The starting design is a 65-residue, three-helix minibinder that lies across a homeodomain-like domain-containing protein from Rhizobiaceae. All structures and binding effects described here are computed rather than observed.

Target sequence: MKKQRLIAYAGAEDKEWAVVTQIRELLGDDAAEELATICGGERIRLPSPAKLTPEHPLALRLGYQLARRIVDTISPATGVSSFYVPKLLPIRLSRLLREDGLTSREIAQRLMISQRTVFRYRQRFKEQKIQVGEPSRPRSPPLTKQAERGRQIVETLLAEGHSPSQIRDILNVPGEVILTIRAHLHKEGKS

Starting binder: MSQEQKDRVLEILIELYFYDRDPEEFAEEVLSWVEYEFYDEFDEEFYEWVVEEIDKFKEVIRRRQ

Backbone model:
Amino acid sequence: MKKQRLIAYAGAEDKEWAVVTQIRELLGDDAAEELATICGGERIRLPSPAKLTPEHPLALRLGYQLARRIVDTISPATGVSSFYVPKLLPIRLSRLLREDGLTSREIAQRLMISQRTVFRYRQRFKEQKIQVGEPSRPRSPPLTKQAERGRQIVETLLAEGHSPSQIRDILNVPGEVILTIRAHLHKEGKS
Amino acid sequence: MSQEQKDRVLEILIELYFYDRDPEEFAEEVLSWVEYEFYDEFDEEFYEWVVEEIDKFKEVIRRRQ
């Protein structure tokens, strides 16, 4: 059996994102999100195409156009007569993670989840060999003149022979930062 | 993690430390730059190491405020 059986494969944690991806591919992103908004987290039953009418309970719940699309697309492609509808968050996350040019911070803000959660889902996509988009370069704030001077002052004081302890006391910069700068200068041949 | 990766992350931390940011914005910015630069290598172990280094800087940033 090929990929078309994945939607029937309920409860397998290793394949949850492959199922989400299959639903998005079969229905398109907008229809998948609409379905998940209304029925996410539920198992739904699909009537045969001939039995679907505008008065059928599925059509009353989803609207006839969406119900028709699901019945005409999912059952022929997969052979199932019922399936678990993923929750909305996985559907939206799967869509956003496949787009190039979004940072994990931007995705997290849109979905109101943590940046760490976005990272963990990106890792799961990679583990399941689902293609993910590459994040864009972050929008850095302009470097202030003070930020550039702070590093340069520490470098200058080190070159003049001040100890890290002396520099910490002068600039109120933590010793770990000063030692890190010194190690970089040493490695570059500048100290 | 290689020493080269650690050195580069520390360079990012040092550069961003001198931004006038609150600790949480600092953390988010560091993670965003590391994820971008190390996209293919940035696994969970790498992530946790970066967070530990960020936490050291966040305490100093809080004192600066």

The binder's second helix lays Trp33, Tyr36 and Tyr39 along a proline-rich target loop, while binder glutamates pair with the target's Arg105, Arg116, Arg120 and Arg122. Binder Phe42 and Tyr47 rest against target Phe119, and the first and third helices also reach the target's C-terminal region. Each mutant is compared with the parent sequence, the best design up to that point. Residue numbers above 65 always belong to the target.

## Mutant 1: position 42

If Phe42Leu is engineered into this binder, the target is predicted to find it an essentially unchanged partner. Leucine meets target Phe119 as phenylalanine does, suggesting that this loop position needs no ring. The Glu35–Arg122 and Glu44–Arg120 salt bridges disappear without evident cost, and the parent sequence is kept.

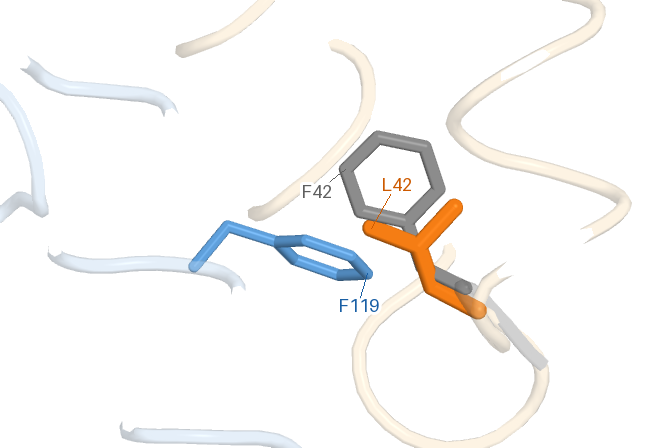
Phe42Leu beside target Phe119, with the old side chain gray, the new one orange and the target blue. Throughout, dashed lines are the polar contacts of just the one model drawn; the description keeps to bonds found in a majority of the models.

## Mutant 2: positions 19, 43 and 60

It is through Tyr19Arg/Asp43Tyr/Val60Pro that the binder is modified, and its predicted affinity holds steady. Arg19 preserves the packing against target Pro141 and Leu143 and adds hydrogen bonds to that loop's backbone. Position 43 remains peripheral, and Pro60 still meets Pro174. None is carried forward.

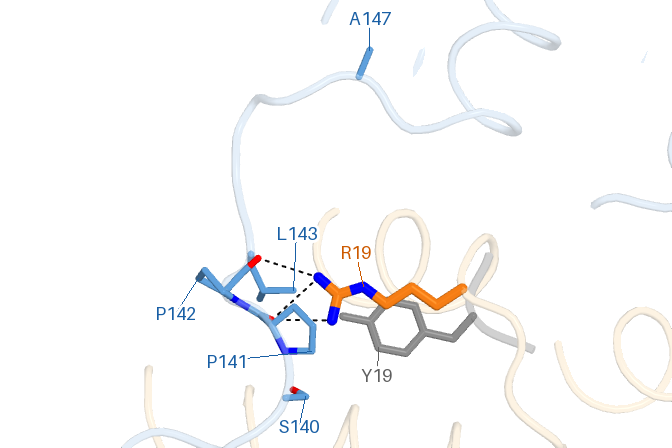
Tyr19Arg beside target Pro141, Pro142 and Leu143.

## Mutant 3: positions 28, 42 and 48

For Glu28Leu/Phe42Leu/Glu48Asp, predicted affinity is improved. On the second helix, Leu28 gives up a salt bridge to target Arg105 but lies against both Arg105 and Gln115. Leu42 keeps the Phe119 contact, and Asp48 the bridge to Arg116. The broader packing may outweigh losses elsewhere, including the Ser32–Gln115 hydrogen bond, although no single mutation can be credited. This becomes the parent sequence.

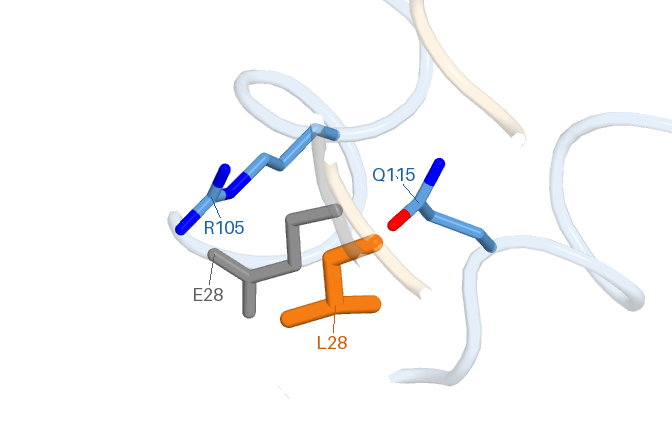
Glu28Leu beside target Arg105 and Gln115.

## Mutant 4: positions 17, 33 and 39

Carrying Tyr17Phe/Trp33Asp/Tyr39Lys, the binder forms a weaker modelled interaction than the parent sequence does. Phe17 adds contact with target Val173, but Asp33 only grazes Pro138, where tryptophan covers both Arg137 and Pro138. Lys39 loses the tyrosine's hold on Lys126, Gly133 and Pro135. Taking two rings off the target loop is the likely cost.

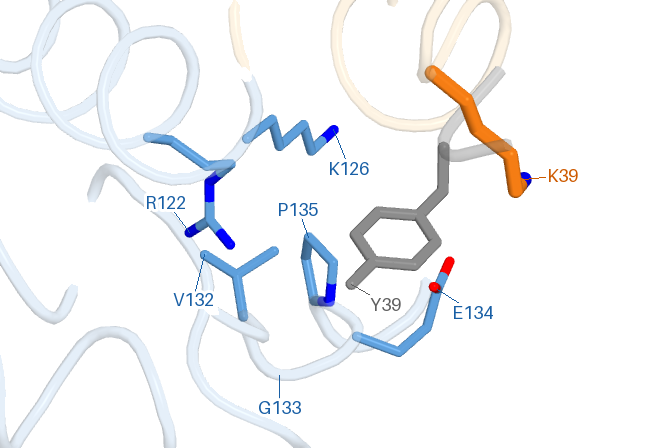
Tyr39Lys with target Lys126, Gly133 and Pro135.

## Mutant 5: positions 21 and 47

Here Arg21Asn/Tyr47Ile lowers predicted binding, and the mutant cannot be placed reliably. In the parent sequence, loop residue Arg21 has no stable target partner, whereas Tyr47 on the third helix lies against target Arg116 and Phe119. The shorter, branched isoleucine may be unable to span the two.

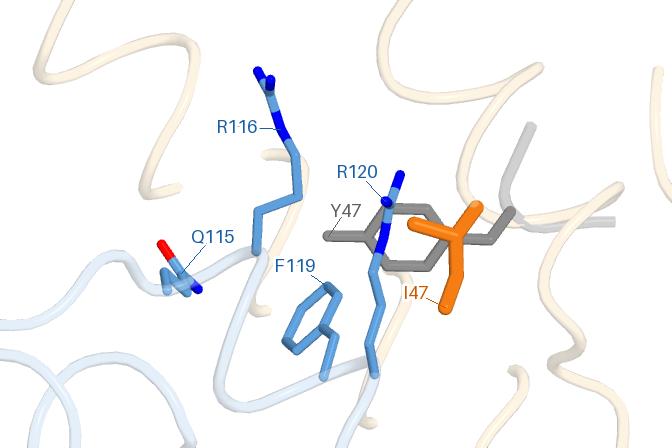
Tyr47Ile with target Arg116 and Phe119.

## Mutant 6: positions 28, 33 and 36

If Leu28Arg/Trp33Phe/Tyr36Pro is introduced, the target is expected to find the binder a far looser partner. With no dependable pose, explanations rest on the old contacts. Arg28 would bring like charge toward target Arg105, and Phe33 would offer Arg137 and Pro138 a smaller ring. Pro36 removes a ring altogether and may distort the second helix.

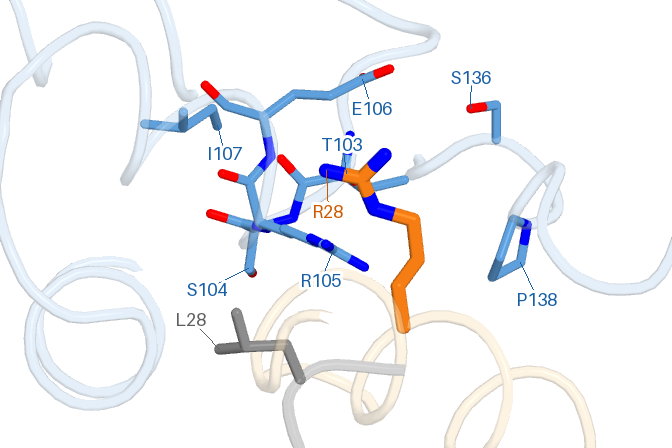
Leu28Arg, laid onto the parent's pose, near target Ser104, Arg105 and Glu106.

## Mutant 7: positions 17, 19 and 39

The binder is modified through Tyr17Phe/Tyr19Glu/Tyr39Lys, and its computed affinity falls. Glu19 trades the tyrosine's contacts with target Pro141, Leu143 and Ala147 for Thr144, while Lys39 merely brushes Glu134. Wider packing by Phe17 and new salt bridges elsewhere apparently fail to compensate. Mutant 4 shares both Tyr17Phe and Tyr39Lys, but only the latter sheds contacts, making it the likelier liability.

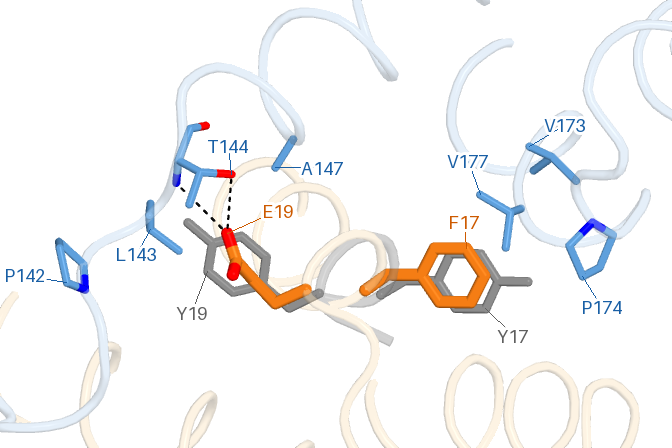
Tyr19Glu and Tyr17Phe with target Leu143, Thr144, Val173 and Pro174.

## Mutant 8: positions 35 and 51

The predicted affinity of Glu35Tyr/Val51Glu is classed as improved. Where Glu35 only hydrogen-bonds to target Ser104, tyrosine nestles among Ser104, Val118, Phe119, Arg122 and Pro135 and hydrogen-bonds to Arg122. Glu51 turns a marginal contact with Arg116 into a salt bridge. Either a ring in this partly hydrophobic site or the added charge pair could account for the gain, and both are carried forward.

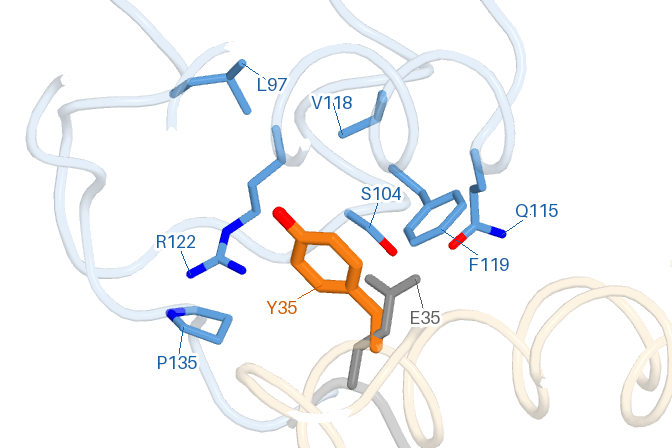
Glu35Tyr among target Ser104, Val118, Phe119, Arg122 and Pro135.

## Mutant 9: position 36

Carrying Tyr36Glu, the binder is predicted to interact far more weakly than the parent sequence. Tyrosine runs along the target loop from Pro135 to Pro138, whereas glutamate meets Thr103 and Arg139 instead. Binder Trp33 also loses Arg137, and Tyr35 loses Val118, suggesting that the ring helps seat its neighbours.

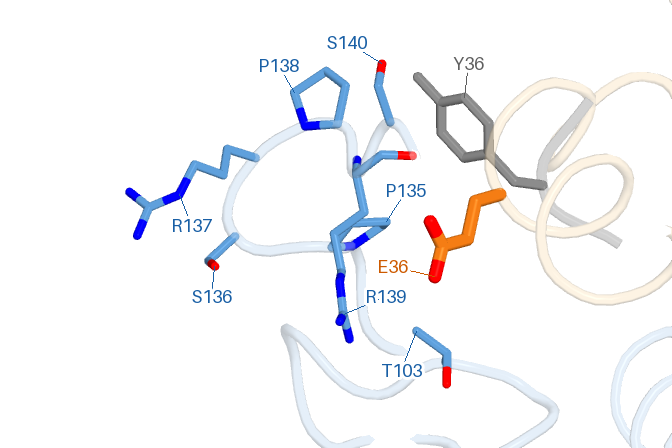
Tyr36Glu with target Thr103 and Pro135 to Ser140.

## Mutant 10: positions 18, 42 and 57

Here Phe18Asp/Leu42Phe/Phe57Leu sharply lowers computed binding, leaving no trustworthy pose. Asp18 puts a charge where a ring covers target Gly150 and Arg151, and Leu57 shrinks the side chain facing Pro174 and Val177. These seem likelier causes than Leu42Phe, which reverses an exchange that is neutral in mutant 1.

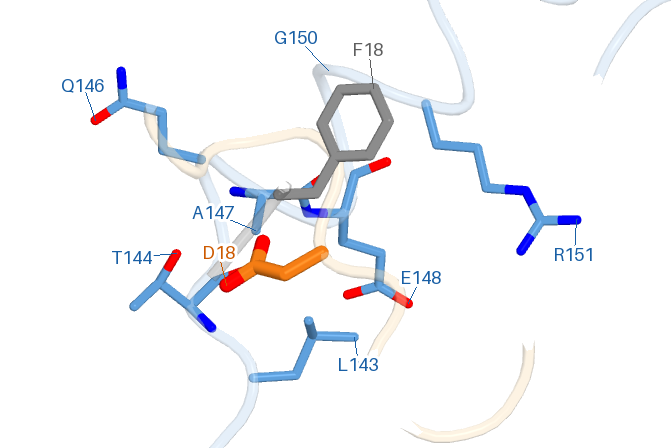
Phe18Asp, laid onto the parent's pose, near target Ala147, Gly150 and Arg151.

## Mutant 11: positions 39 and 42

If Tyr39Phe/Leu42Phe is built in, the target is predicted to find the binder a looser partner. Phe42 still meets target Phe119. Phe39 stays against Arg122 but loses its backbone hydrogen bond there and its contact with Pro135. The tyrosine hydroxyl may help position the ring, though the two mutations are not separated in this background.

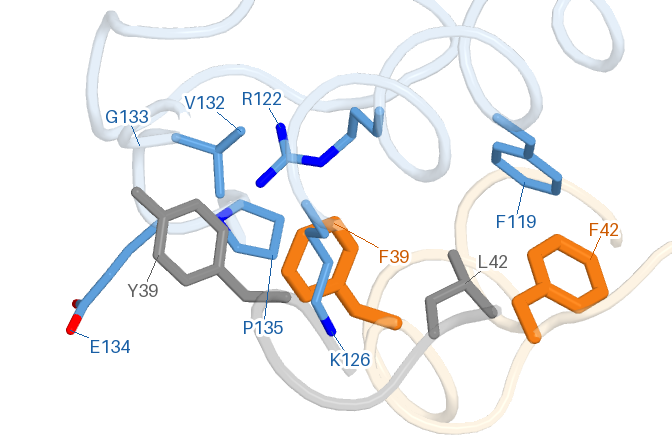
Tyr39Phe and Leu42Phe with target Phe119, Arg122 and Pro135.

## Mutant 12: positions 35, 44 and 51

It is through Tyr35Phe/Glu44Lys/Glu51Leu that the binder is altered, and its predicted affinity falls steeply. No pose is convincing. Phe35 lacks the hydroxyl that can bond to target Arg122, Leu51 cannot pair with Arg116, and Lys44 reverses a charge facing Arg116 and Arg120. Lost charge complementarity plausibly contributes.

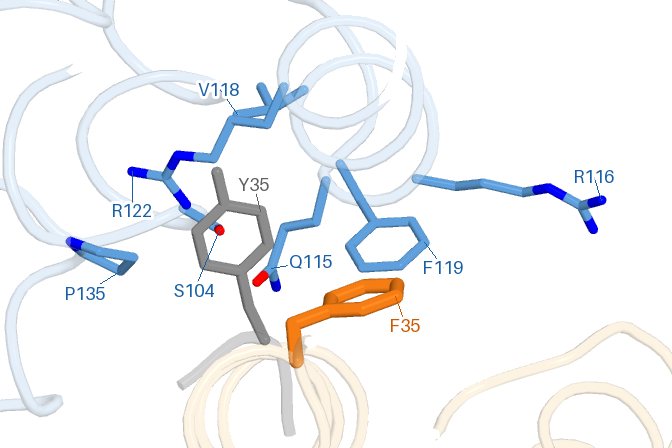
Tyr35Phe with target Ser104, Phe119 and Arg122.

## Mutant 13: position 21

For Arg21His, computed affinity is improved. In the current parent sequence this loop arginine touches target Pro141, while histidine makes no lasting contact, so the contacts do not explain the gain. Less positive charge near an arginine-rich surface is one possibility. The mutation is carried forward.

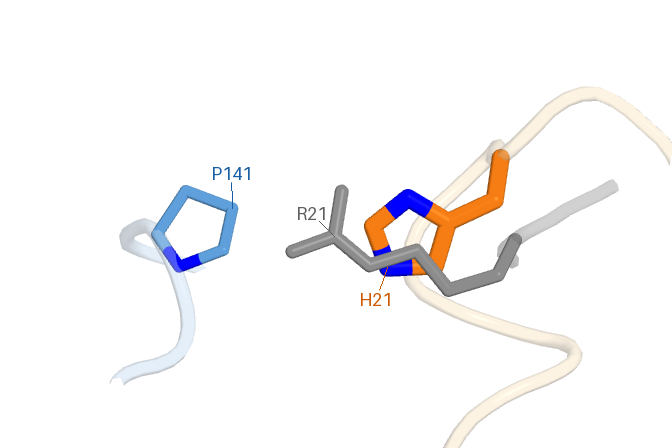
Arg21His with target Pro141.

## Mutant 14: position 36

Carrying Tyr36Asp, the binder forms a far weaker modelled interaction than the parent sequence does. Aspartate retains target Arg137 and Pro138 but misses Pro135 and Ser136. The Trp33–Arg137 and Tyr35–Phe119 contacts and the Asp40–Arg122 bridge also go. As with glutamate, an acid seems unable to replace the ring's broad surface, despite the nearby arginines.

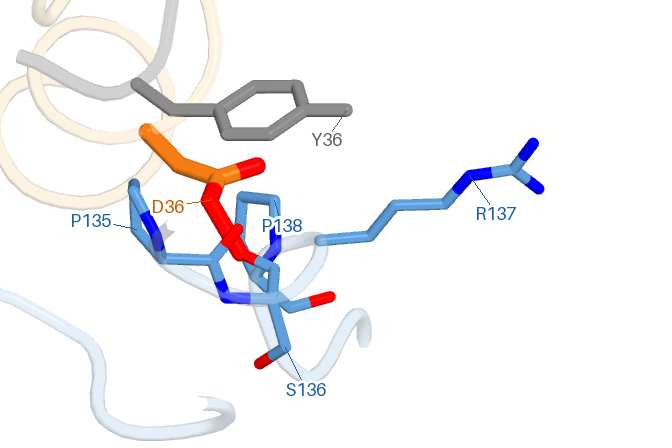
Tyr36Asp beside target Pro135 to Pro138.

## Mutant 15: position 57

Here Phe57Tyr greatly lowers predicted binding, and the binder's placement becomes uncertain. In the model of the current parent sequence, Phe57 lies against target Arg168 and Leu171, rather than Pro174 and Val177 as earlier. Only a hydroxyl is added, which suggests a site too tight or too nonpolar to accept it.

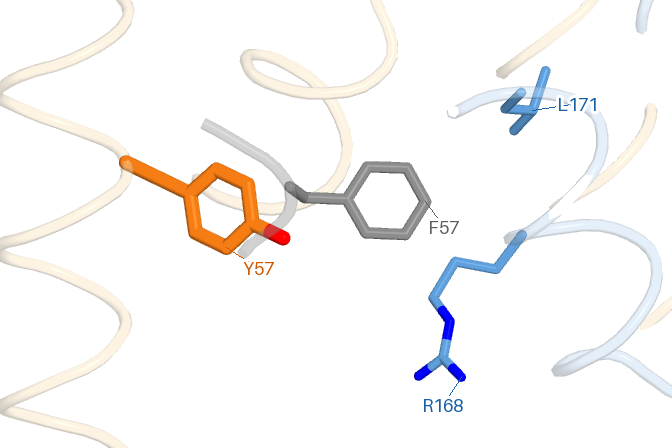
Phe57Tyr, laid onto the parent's pose, beside target Arg168 and Leu171.

## Mutant 16: positions 17, 53 and 57

If Tyr17Phe/Glu53Lys/Phe57Tyr is engineered in, the target is expected to find the binder a much looser partner. No reliable pose emerges. Phe17 conserves the ring that meets target Leu171, while Lys53 replaces a salt bridge to Arg168 with like charge. Since Phe57Tyr alone causes a large predicted loss, the other two cannot be judged.

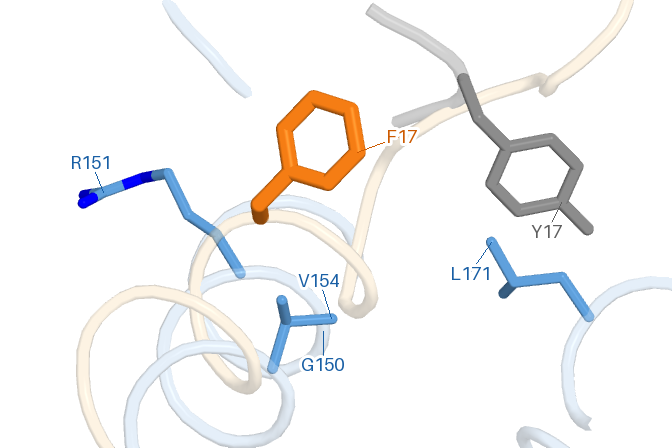
Tyr17Phe, laid onto the parent's pose, near target Val154 and Leu171.

## The final design and the target's preferences

The best design is mutant 13, which differs from the start by Arg21His/Glu28Leu/Glu35Tyr/Phe42Leu/Glu48Asp/Val51Glu. It is predicted to bind far better than the starting design, through a confidently modelled interface.

Final binder: MSQEQKDRVLEILIELYFYDHDPEEFALEVLSWVYYEFYDELDEEFYDWVEEEIDKFKEVIRRRQ

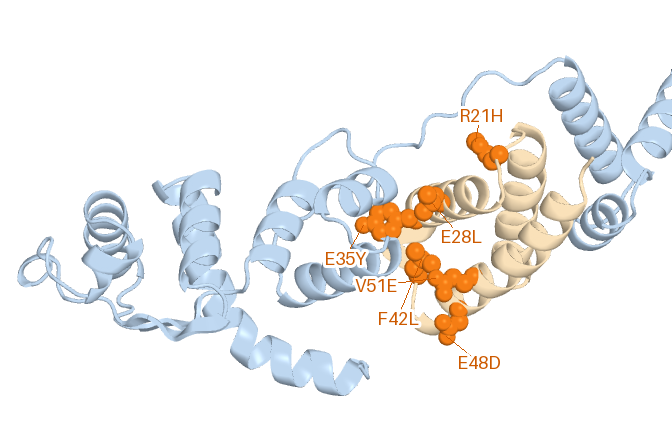
The final complex, with the target pale blue, the binder pale orange and side chains that differ from the start as orange spheres.

The predictions favor an aromatic face on the binder's second helix. Trp33, Tyr36 and Tyr39 follow the target loop from Glu134 to Pro138, and Tyr35 sits between that loop and the helix bearing Phe119. The evidence is most direct for Tyr36. Around this core they favor acids at binder positions 44, 48 and 51, facing target Arg116 and Arg120, along with Tyr47 against Phe119 and Leu28 against Arg105, although these preferences come from combined mutations. Position 42 accepts leucine or phenylalanine, at least in the starting design, and position 21 does better with histidine than arginine.

A second, nonpolar patch sets binder Ile14, Phe18 and Phe57 against the target surface around Val154 and Leu171. The predictions argue most clearly against an acid at position 36 or tyrosine at 57. More tentatively, they disfavor removing the other interface rings or placing positive charge at 28, 39 or 44, opposite the target's own basic residues.